Varying the side chains of a nanobody against ribonuclease VapC

The target is the bacterial ribonuclease VapC: MRVVFDTNVLVAALVFPGGQGEAALRRIIEERDELVLSRPILDELLGVLARKFSRDAEELAHVAVFLGELAITVRPGRRLKVLKDDPDNRVLECAVAGRAHAIVTGDRALLALGEFRGVRVVSLRDYLGV

The starting nanobody, numbered sequentially along its chain, is: EVKLVESGGGLVQPGGSLRLSCAASGFSFPLSALAWYRQTPGKQRDLVADITPVGRTNYGDSVKGRFTISRDNTKNTVYLQMNSLKPEDTAVYYCTARRLFSPGRGDGYYSWGQGTQVTVSS

The predicted pose of the binder on its target:
């Protein structure tokens, strides 16, 4: 199925080995599911990695290249204002533009939606079936 | 803790074959690029082969067509199949992992094993 990972899921996958984030991204690498990505999500991810973990441009470029090769990149056409936290709206836009089946997130505001325009919103635990 | 352990080296006659293995732990193997380098005394390490997380491979000119890099993400292991070995392939072979992202600062891009000796002689 096609899935969108929110920024924090992607951070967890890249930063913390052996965790649920890595397990989720592994499903994409093993071609069990398809990752949908947008430039706003990628830009937010790279910003978080640079600010909180490493400012090494080569490291950040490797992340960008990897995700660009791994994911289906979409260009959302319309900005949404559904949630107060604007980066969460970027996740919704990506999911709609990519016709995703699910959004995988730990964000309470996103999870509280349950579903948005036919896209299910699920926790990382529920996505992995644990 | 990051560990990379090479094995499979040894003495082999010209034209022979060897298969090197590198078992990895302590980092996200599926999200890492893996590579084999080799070094002879007094020289810098030379790239032999590398493989990306999505499976793209690259080879040094002197080994292209004779060596094959592969990875098994279920066993956290990278392999180097070496065929048609020549005396000039004699070297210590090192497994390395370039982590996609290394939290913190410094040169955490590369983690190296201890090496395994390959000797090709009659």
């Amino acid at each position: 199925m096609r899935v969108v990972f929110d920024t924090n899921v992607l951070v967890a996958a890249l930063v913390f080995p052996g965790g649920q984030g890595e397990a989720a991204l592994r499903r994409i690498i093993e071609e069990r599911d398809e990752l949908v990505l947008s430039r706003p999500i990628l830009d937010e991810l790279l910003g978080v990695l640079a600010r909180k973990f490493s400012r090494d441009a080569e490291e950040l470029a490797h992340v960008a290249v990897f995700l660009g090769e791994l994911a289906i990149t979409v260009r959302p056409g319309r900005r949404l204002k559904v949630l107060k936290d604007d980066p969460d709206n970027r996740v919704l836009e990506c999911a709609v533009a990519g016709r995703a089946h699910a959004i995988v997130t730990g964000d309470r505001a996103l999870l509280a939606l349950g579903e948005f325009r036919g896209v299910r919103v699920v926790s990382l635990r529920d996505y992995l079936g644990v | 803790e990051v560990k990379l352990v090479e094995s499979g080296g040894g003495l082999v006659q010209p034209g022979g074959s060897l298969r090197l293995s590198c078992a990895a732990s302590g980092f996200s193997f599926p999200l890492s690029a893996l590579a084999w380098y080799r070094q002879t005394p007094g020289k810098q390490r030379d790239l032999v082969a590398d493989i990306t997380p999505v499976g793209r491979t690259n080879y040094g000119d002197s080994v292209k067509g004779r060596f094959t890099i592969s990875r098994d993400n279920t066993k956290n292991t990278v392999y180097l199949q070496m065929n048609s070995l020549k005396p000039e392939d004699t070297a210590v072979y090192y497994c390395t992992a370039r982590r996609l992202f290394s939290p913190g600062r410094g040169d955490g891009y590369y983690s190296w094993g201890q090496g395994t000796q390959v000797t090709v002689s009659s």

Every structure and binding effect described here is computed rather than measured.

The first round makes the replacement Leu100Ser in the binder's CDR3, where the leucine rests against the target's Leu14 and Phe66. Predicted affinity falls sharply. The variant cannot be placed reliably on the target, probably because a small polar serine leaves this hydrophobic patch uncovered. Leu100 stays.

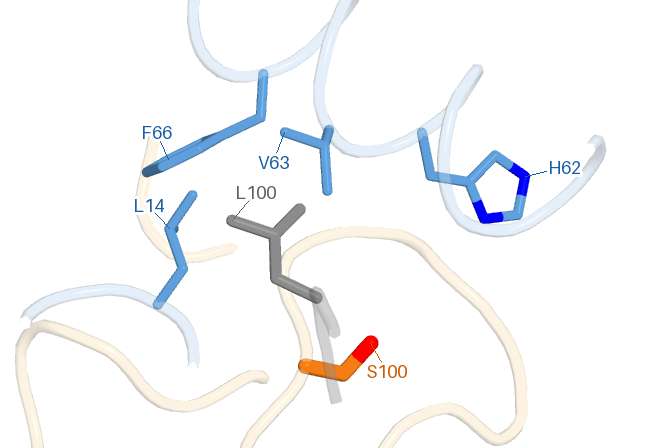
Leu100Ser is shown with the old side chain in gray, the new one in orange, and target residues Leu14, His62, Val63 and Phe66 in blue. Dashes in these pictures mark polar contacts in a single prediction; only those that persist from model to model count as bonds in the text.

Ala33, in CDR1, has no steady contact with the target. With Ala33Asp, predicted binding comes out stronger than for the starting design. The aspartate forms a hydrogen bond to the target's His62, which likely explains the gain, since a methyl group offers histidine no polar partner. This becomes the best design so far.

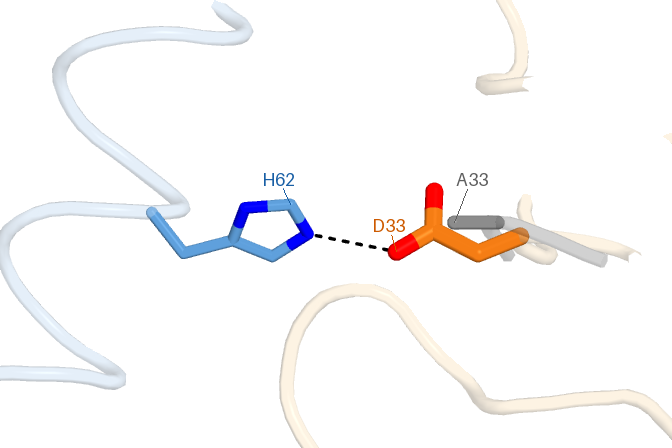
Ala33Asp is shown with the target's His62.

Ser28Lys replaces a CDR1 serine that hydrogen-bonds to the target's Glu22. Modelled binding deteriorates greatly, and no dependable complex emerges. Although lysine complements glutamate in charge, it may be too long for the space that serine occupies. Ser28 is retained.

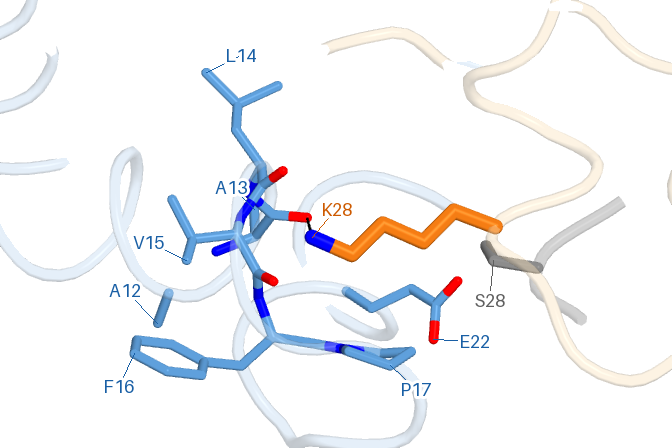
Ser28Lys is shown with the target's Ala12 through Pro17 and Glu22.

In CDR3, Arg99 donates a hydrogen bond to the backbone of the target's Leu14. Introducing Arg99Phe is expected to lower binding. The phenylalanine only grazes the target's His62, while the binder's Leu31, Val54 and Phe101 lose contact with Glu22, Phe66 and Phe53, respectively. The arginine's bond may help position the loops, and Arg99 stays.

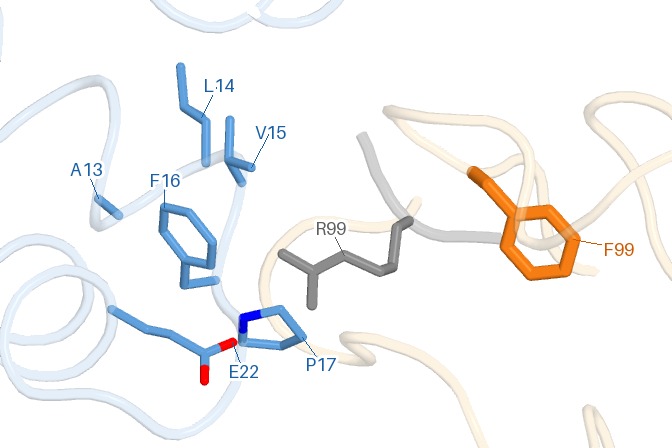
Arg99Phe is shown with the target's Ala13 through Pro17 and Glu22.

The binder is next modified through Phe101Arg, at a CDR3 ring nestled among the target's Val15, Leu49, Phe53 and Val63. Its predicted affinity falls steeply. No reliable binding mode is found, presumably because burying a charge among these nonpolar residues is costly. The phenylalanine is kept.

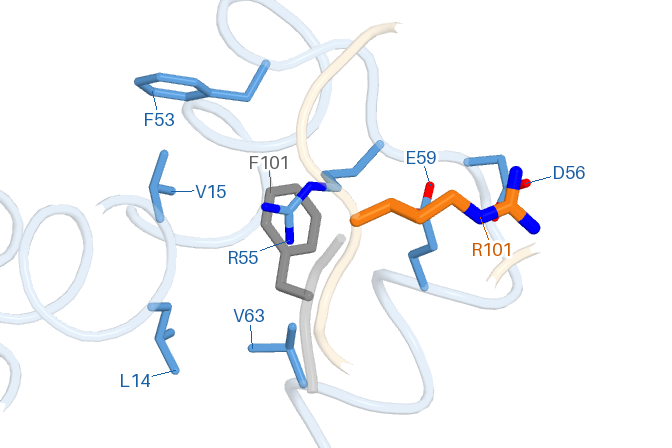
Phe101Arg is shown with target residues including Val15, Phe53, Glu59 and Val63.

Arg98Lys, Arg99Met and Phe101Ile come together in CDR3. Beforehand, Arg98 brushes the target's His62, Arg99 bonds to the Leu14 backbone, and Phe101 fills its hydrophobic site. With these replacements, computed binding comes out weaker than for the best design so far. The binder shifts: Lys98 still brushes His62, Met99 has no stable partner, and Ile101 reaches only the target's Arg55 and Val63. The binder's Leu100 and Ser102 gain contacts, while Leu31 and Val54 lose some. Losing the ring or the arginine's bond could be responsible, but the effects cannot be separated. All three are dropped.

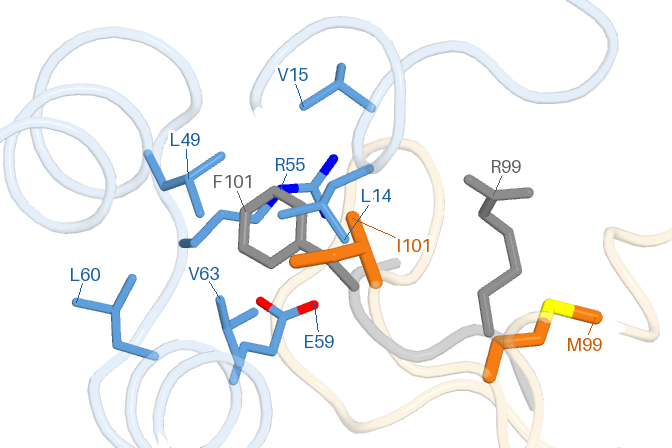
Phe101Ile and Arg99Met are shown with target residues including Leu14, Val15, Leu49, Arg55 and Val63.

Arg56Tyr replaces a CDR2 arginine that forms a salt bridge with the target's Glu69. Predicted binding deteriorates severely, and the variant has no well-defined position on the target. A neutral tyrosine cannot reproduce the charge pairing, which appears to be an important anchor. Arg56 remains.

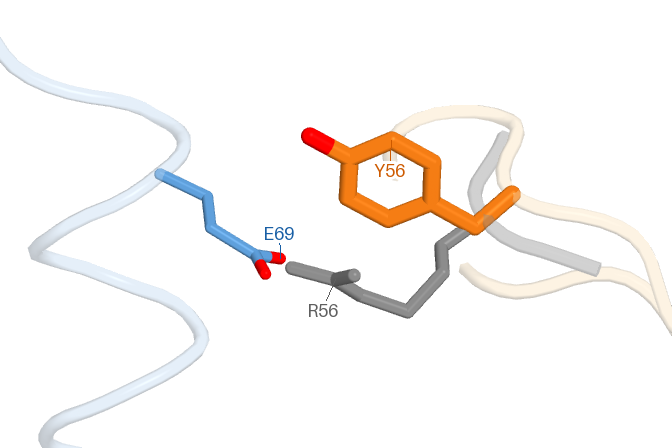
Arg56Tyr is shown with the target's Glu69.

The next round combines Pro30Val in CDR1 with Ser102Ala and Gly106Ser in CDR3. Pro30 lies against the target's Arg26, while Ser102 and Gly106 only skim Glu59. Introducing the three is predicted to raise binding. Val30 spreads across Glu22, Arg26 and Ile29 along one face of a target helix, the Ala102 backbone hydrogen-bonds to Glu59, and Ser106 makes no lasting contact. Elsewhere, the binder's Leu100 gains the target's Val63, and Leu31 lets go of Ile29. Valine's broader packing is a plausible cause, though this round does not isolate it. All three are carried forward.

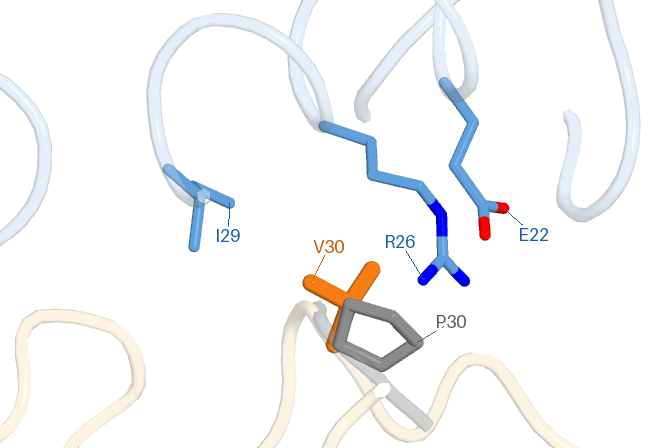
Pro30Val is shown with the target's Glu22, Arg26 and Ile29.

Ser28His modifies the binder at the serine bonded to the target's Glu22, and computed affinity falls a long way. Yet the histidine keeps a hydrogen bond to Glu22, adds one to the target's Ala13 backbone, and leans on Pro17 and Glu22, while the binder's Leu31 picks up Leu14. These contacts do not explain the loss, a reminder that more contact need not mean a better design. Ser28 stays.

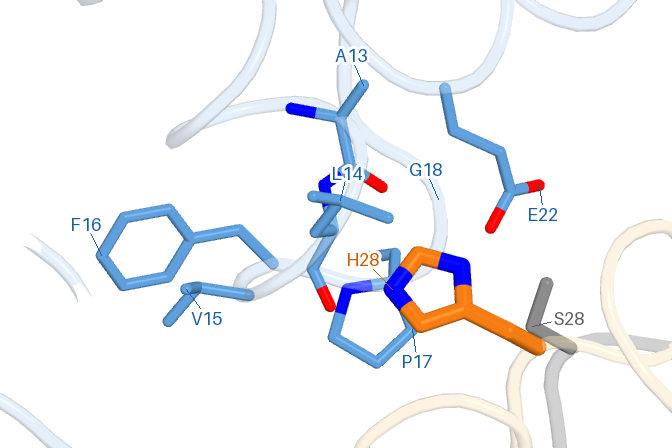
Ser28His is shown with target residues including Ala13, Pro17 and Glu22.

Ser28Asn, Val54Phe and Tyr109His alter all three loops at once. Ser28 bonds to the target's Glu22, Val54 in CDR2 touches Phe66, Glu69 and Leu70, and Tyr109 in CDR3 hydrogen-bonds to Asp56 while resting on Glu59. With this set, predicted binding comes out far weaker than for the best design so far. There is no trustworthy complex to inspect. Crowding by the larger residues at 28 or 54 is one possibility, and the set is discarded.

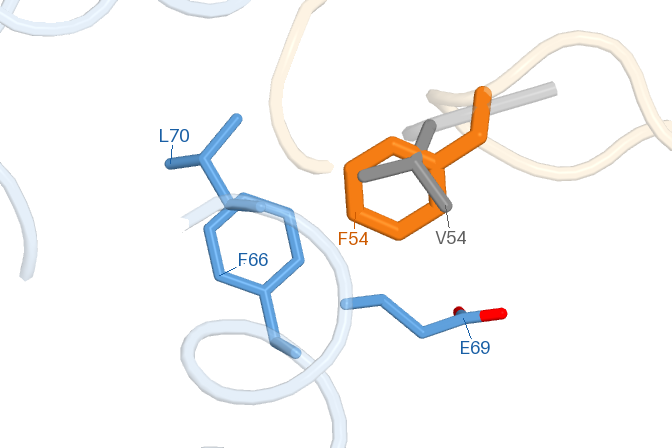
Val54Phe is shown with the target's Phe66, Glu69 and Leu70.

The binder's Leu100 now contacts the target's Leu14, His62, Val63 and Phe66, and its backbone hydrogen-bonds to His62. After Leu100Tyr, modelled binding deteriorates greatly. Tyrosine retains only Phe66, and its neighbours suffer too: Arg98 leaves His62, and Phe101 leaves Leu49 and Phe53. The ring is probably too bulky to let the loop settle. Leucine is kept.

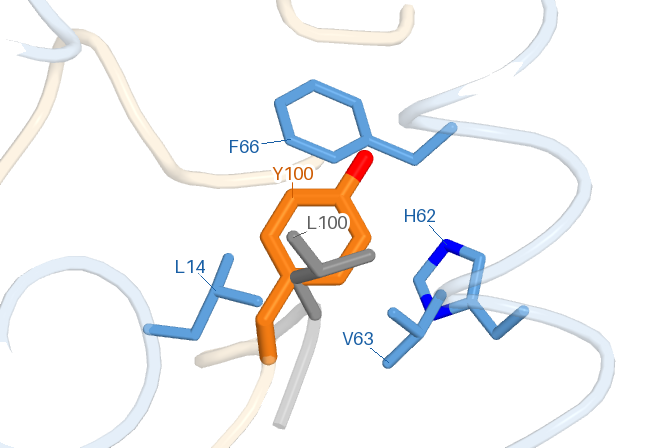
Leu100Tyr is shown with the target's Leu14, His62, Val63 and Phe66.

Pro53, in CDR2, sits against the target's Phe66. Introducing Pro53Leu is expected to lower binding drastically. Leucine still meets Phe66, but the binder's Asp33 loses its bond to His62, and Val54 parts from Glu69 and Leu70. The compact, rigid proline may hold the loop in a shape that supports these other contacts, and it is retained.

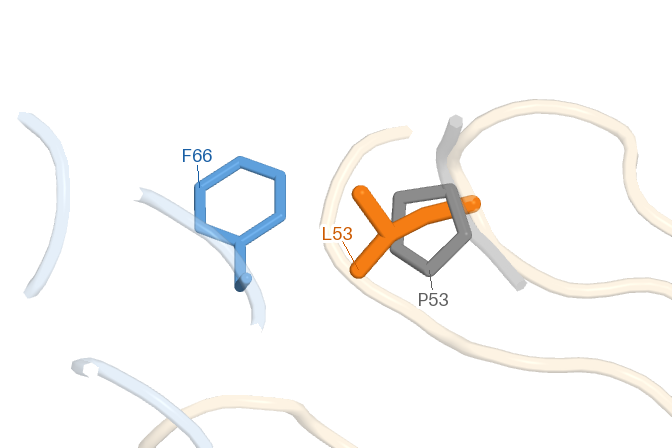
Pro53Leu is shown with the target's Phe66.

The binder is then modified through Tyr109His alone, at the tyrosine touching the target's Asp56 and Glu59. Its predicted affinity holds steady. Histidine makes no persistent contact, so the tyrosine's interactions seem dispensable. This also suggests that Ser28Asn, Val54Phe or both drove the loss when they accompanied it. The best design so far is unchanged.

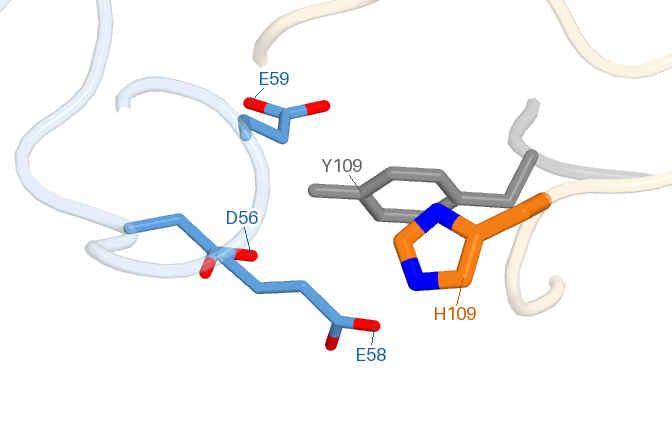
Tyr109His is shown with the target's Asp56, Glu58 and Glu59.

Ala102Ser restores the starting residue where the binder's backbone bonds to the target's Glu59. With it, computed binding comes out about equal to that of the best design so far. Serine makes only glancing contact with Glu59, so the bond apparently adds little, and the earlier gain more likely came from Pro30Val, Gly106Ser or both. Ala102 stays.

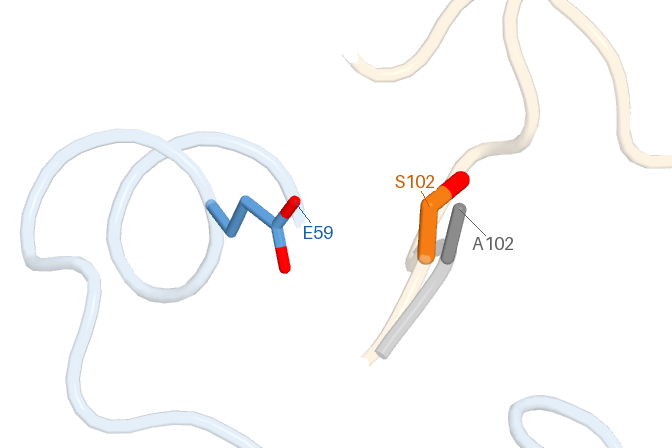
Ala102Ser is shown with the target's Glu59.

Tyr109Lys again replaces the tyrosine beside the target's Asp56 and Glu59. Predicted binding remains comparable. Lysine forms a salt bridge with the target's Glu58 and both touches and hydrogen-bonds to His62, while the binder's Gly104 backbone bonds to Arg55. In exchange, the binder's Val54 loses Phe66, Leu100 loses its backbone bond to His62, and Phe101 loses Val63. Gains and losses seem to cancel, and Tyr109 is kept.

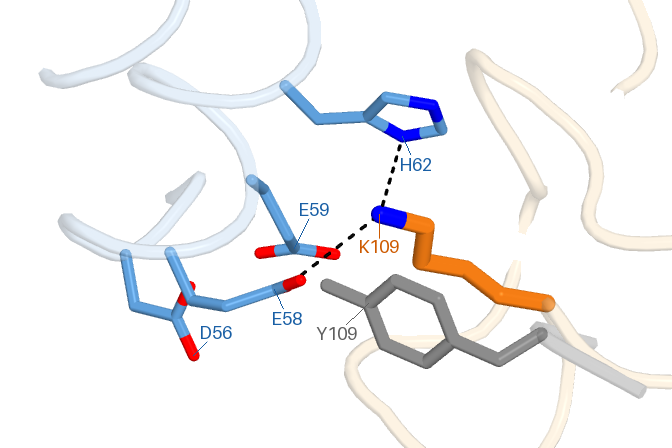
Tyr109Lys is shown with the target's Asp56, Glu58, Glu59 and His62.

Leu100Ile moves the branch point of the side chain lying among the target's Leu14, His62, Val63 and Phe66. Introducing it is predicted to raise binding. Isoleucine keeps the backbone bond to His62 and the packing against His62, Val63 and Phe66, but no longer reaches Leu14. No added contact explains the gain, although its shape may fit this helical surface more comfortably. Ile100 enters the best design so far.

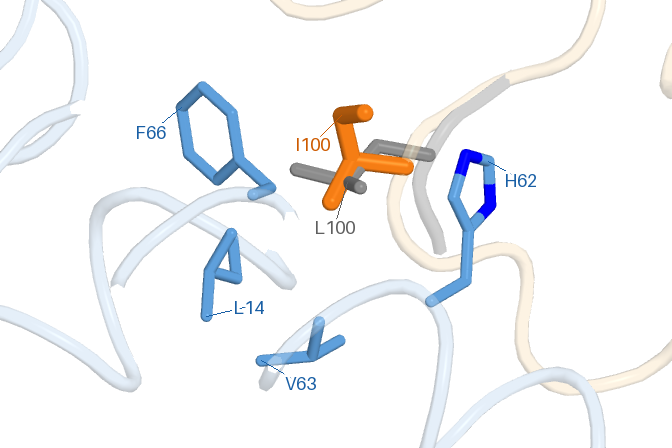
Leu100Ile is shown with the target's Leu14, His62, Val63 and Phe66.

Ile100Asn modifies the binder at that same isoleucine, set against the target's His62, Val63 and Phe66. Predicted affinity falls sharply. Asparagine touches and hydrogen-bonds to His62 but abandons Val63 and Phe66. The binder's Phe101 trades Val15 for Leu14, Phe66 and a backbone bond to Arg55, while Asp33 loses its bond to His62 and Arg98 its salt bridge with Glu58. Similar size appears insufficient without hydrophobic character, and Ile100 stays.

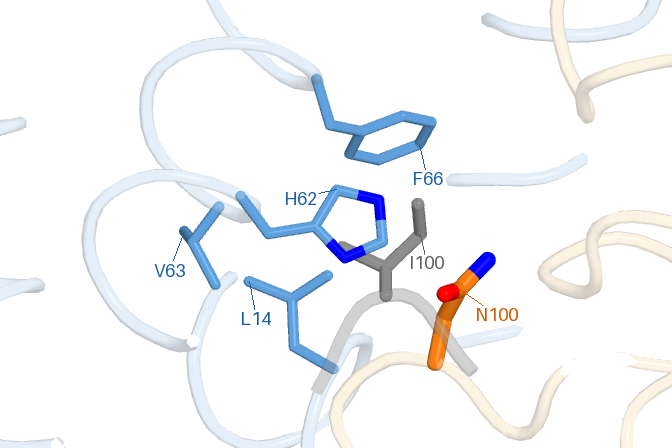
Ile100Asn is shown with the target's Leu14, His62, Val63 and Phe66.

The best design overall carries Pro30Val, Ala33Asp, Leu100Ile, Ser102Ala and Gly106Ser, and is predicted to bind far more strongly than the start. Its sequence is: EVKLVESGGGLVQPGGSLRLSCAASGFSFVLSDLAWYRQTPGKQRDLVADITPVGRTNYGDSVKGRFTISRDNTKNTVYLQMNSLKPEDTAVYYCTARRIFAPGRSDGYYSWGQGTQVTVSS

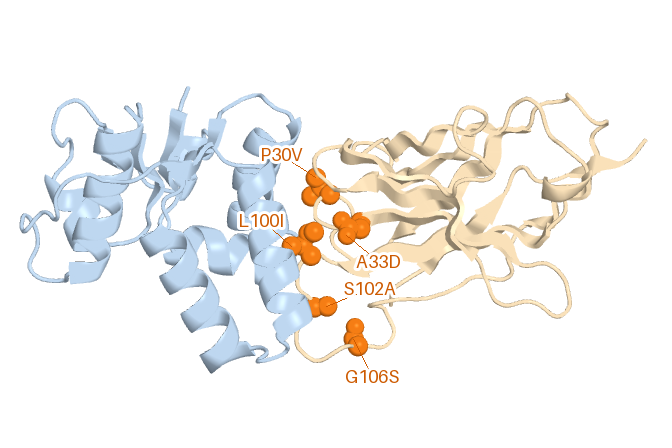
The whole final complex is shown with the target in pale blue, the binder in pale orange, and side chains that differ from the start as orange spheres.

Against this target, the predictions favor a hydrophobic centre built on binder positions 100 and 101. Position 100 does best with a branched aliphatic side chain, isoleucine ahead of leucine, against the target's His62, Val63 and Phe66. Position 101 favors phenylalanine among Val15, Leu49, Phe53 and Val63. The binder's Val30, Leu31, Pro53 and Val54 extend this nonpolar surface along the target's helices.

Around that centre, the predictions favor matched polar pairs: the binder's Ser28 with the target's Glu22, Asp33 with His62, and Arg56 with Glu69. Arg98 also pairs with Glu58, though it is never varied alone, and Arg99 fares better than phenylalanine. Binder positions 102 and 109 tolerate the replacements tried there singly. The changes to avoid are a polar residue or tyrosine at 100, arginine at 101, larger side chains at 28, leucine in place of Pro53, and an uncharged ring in place of Arg56.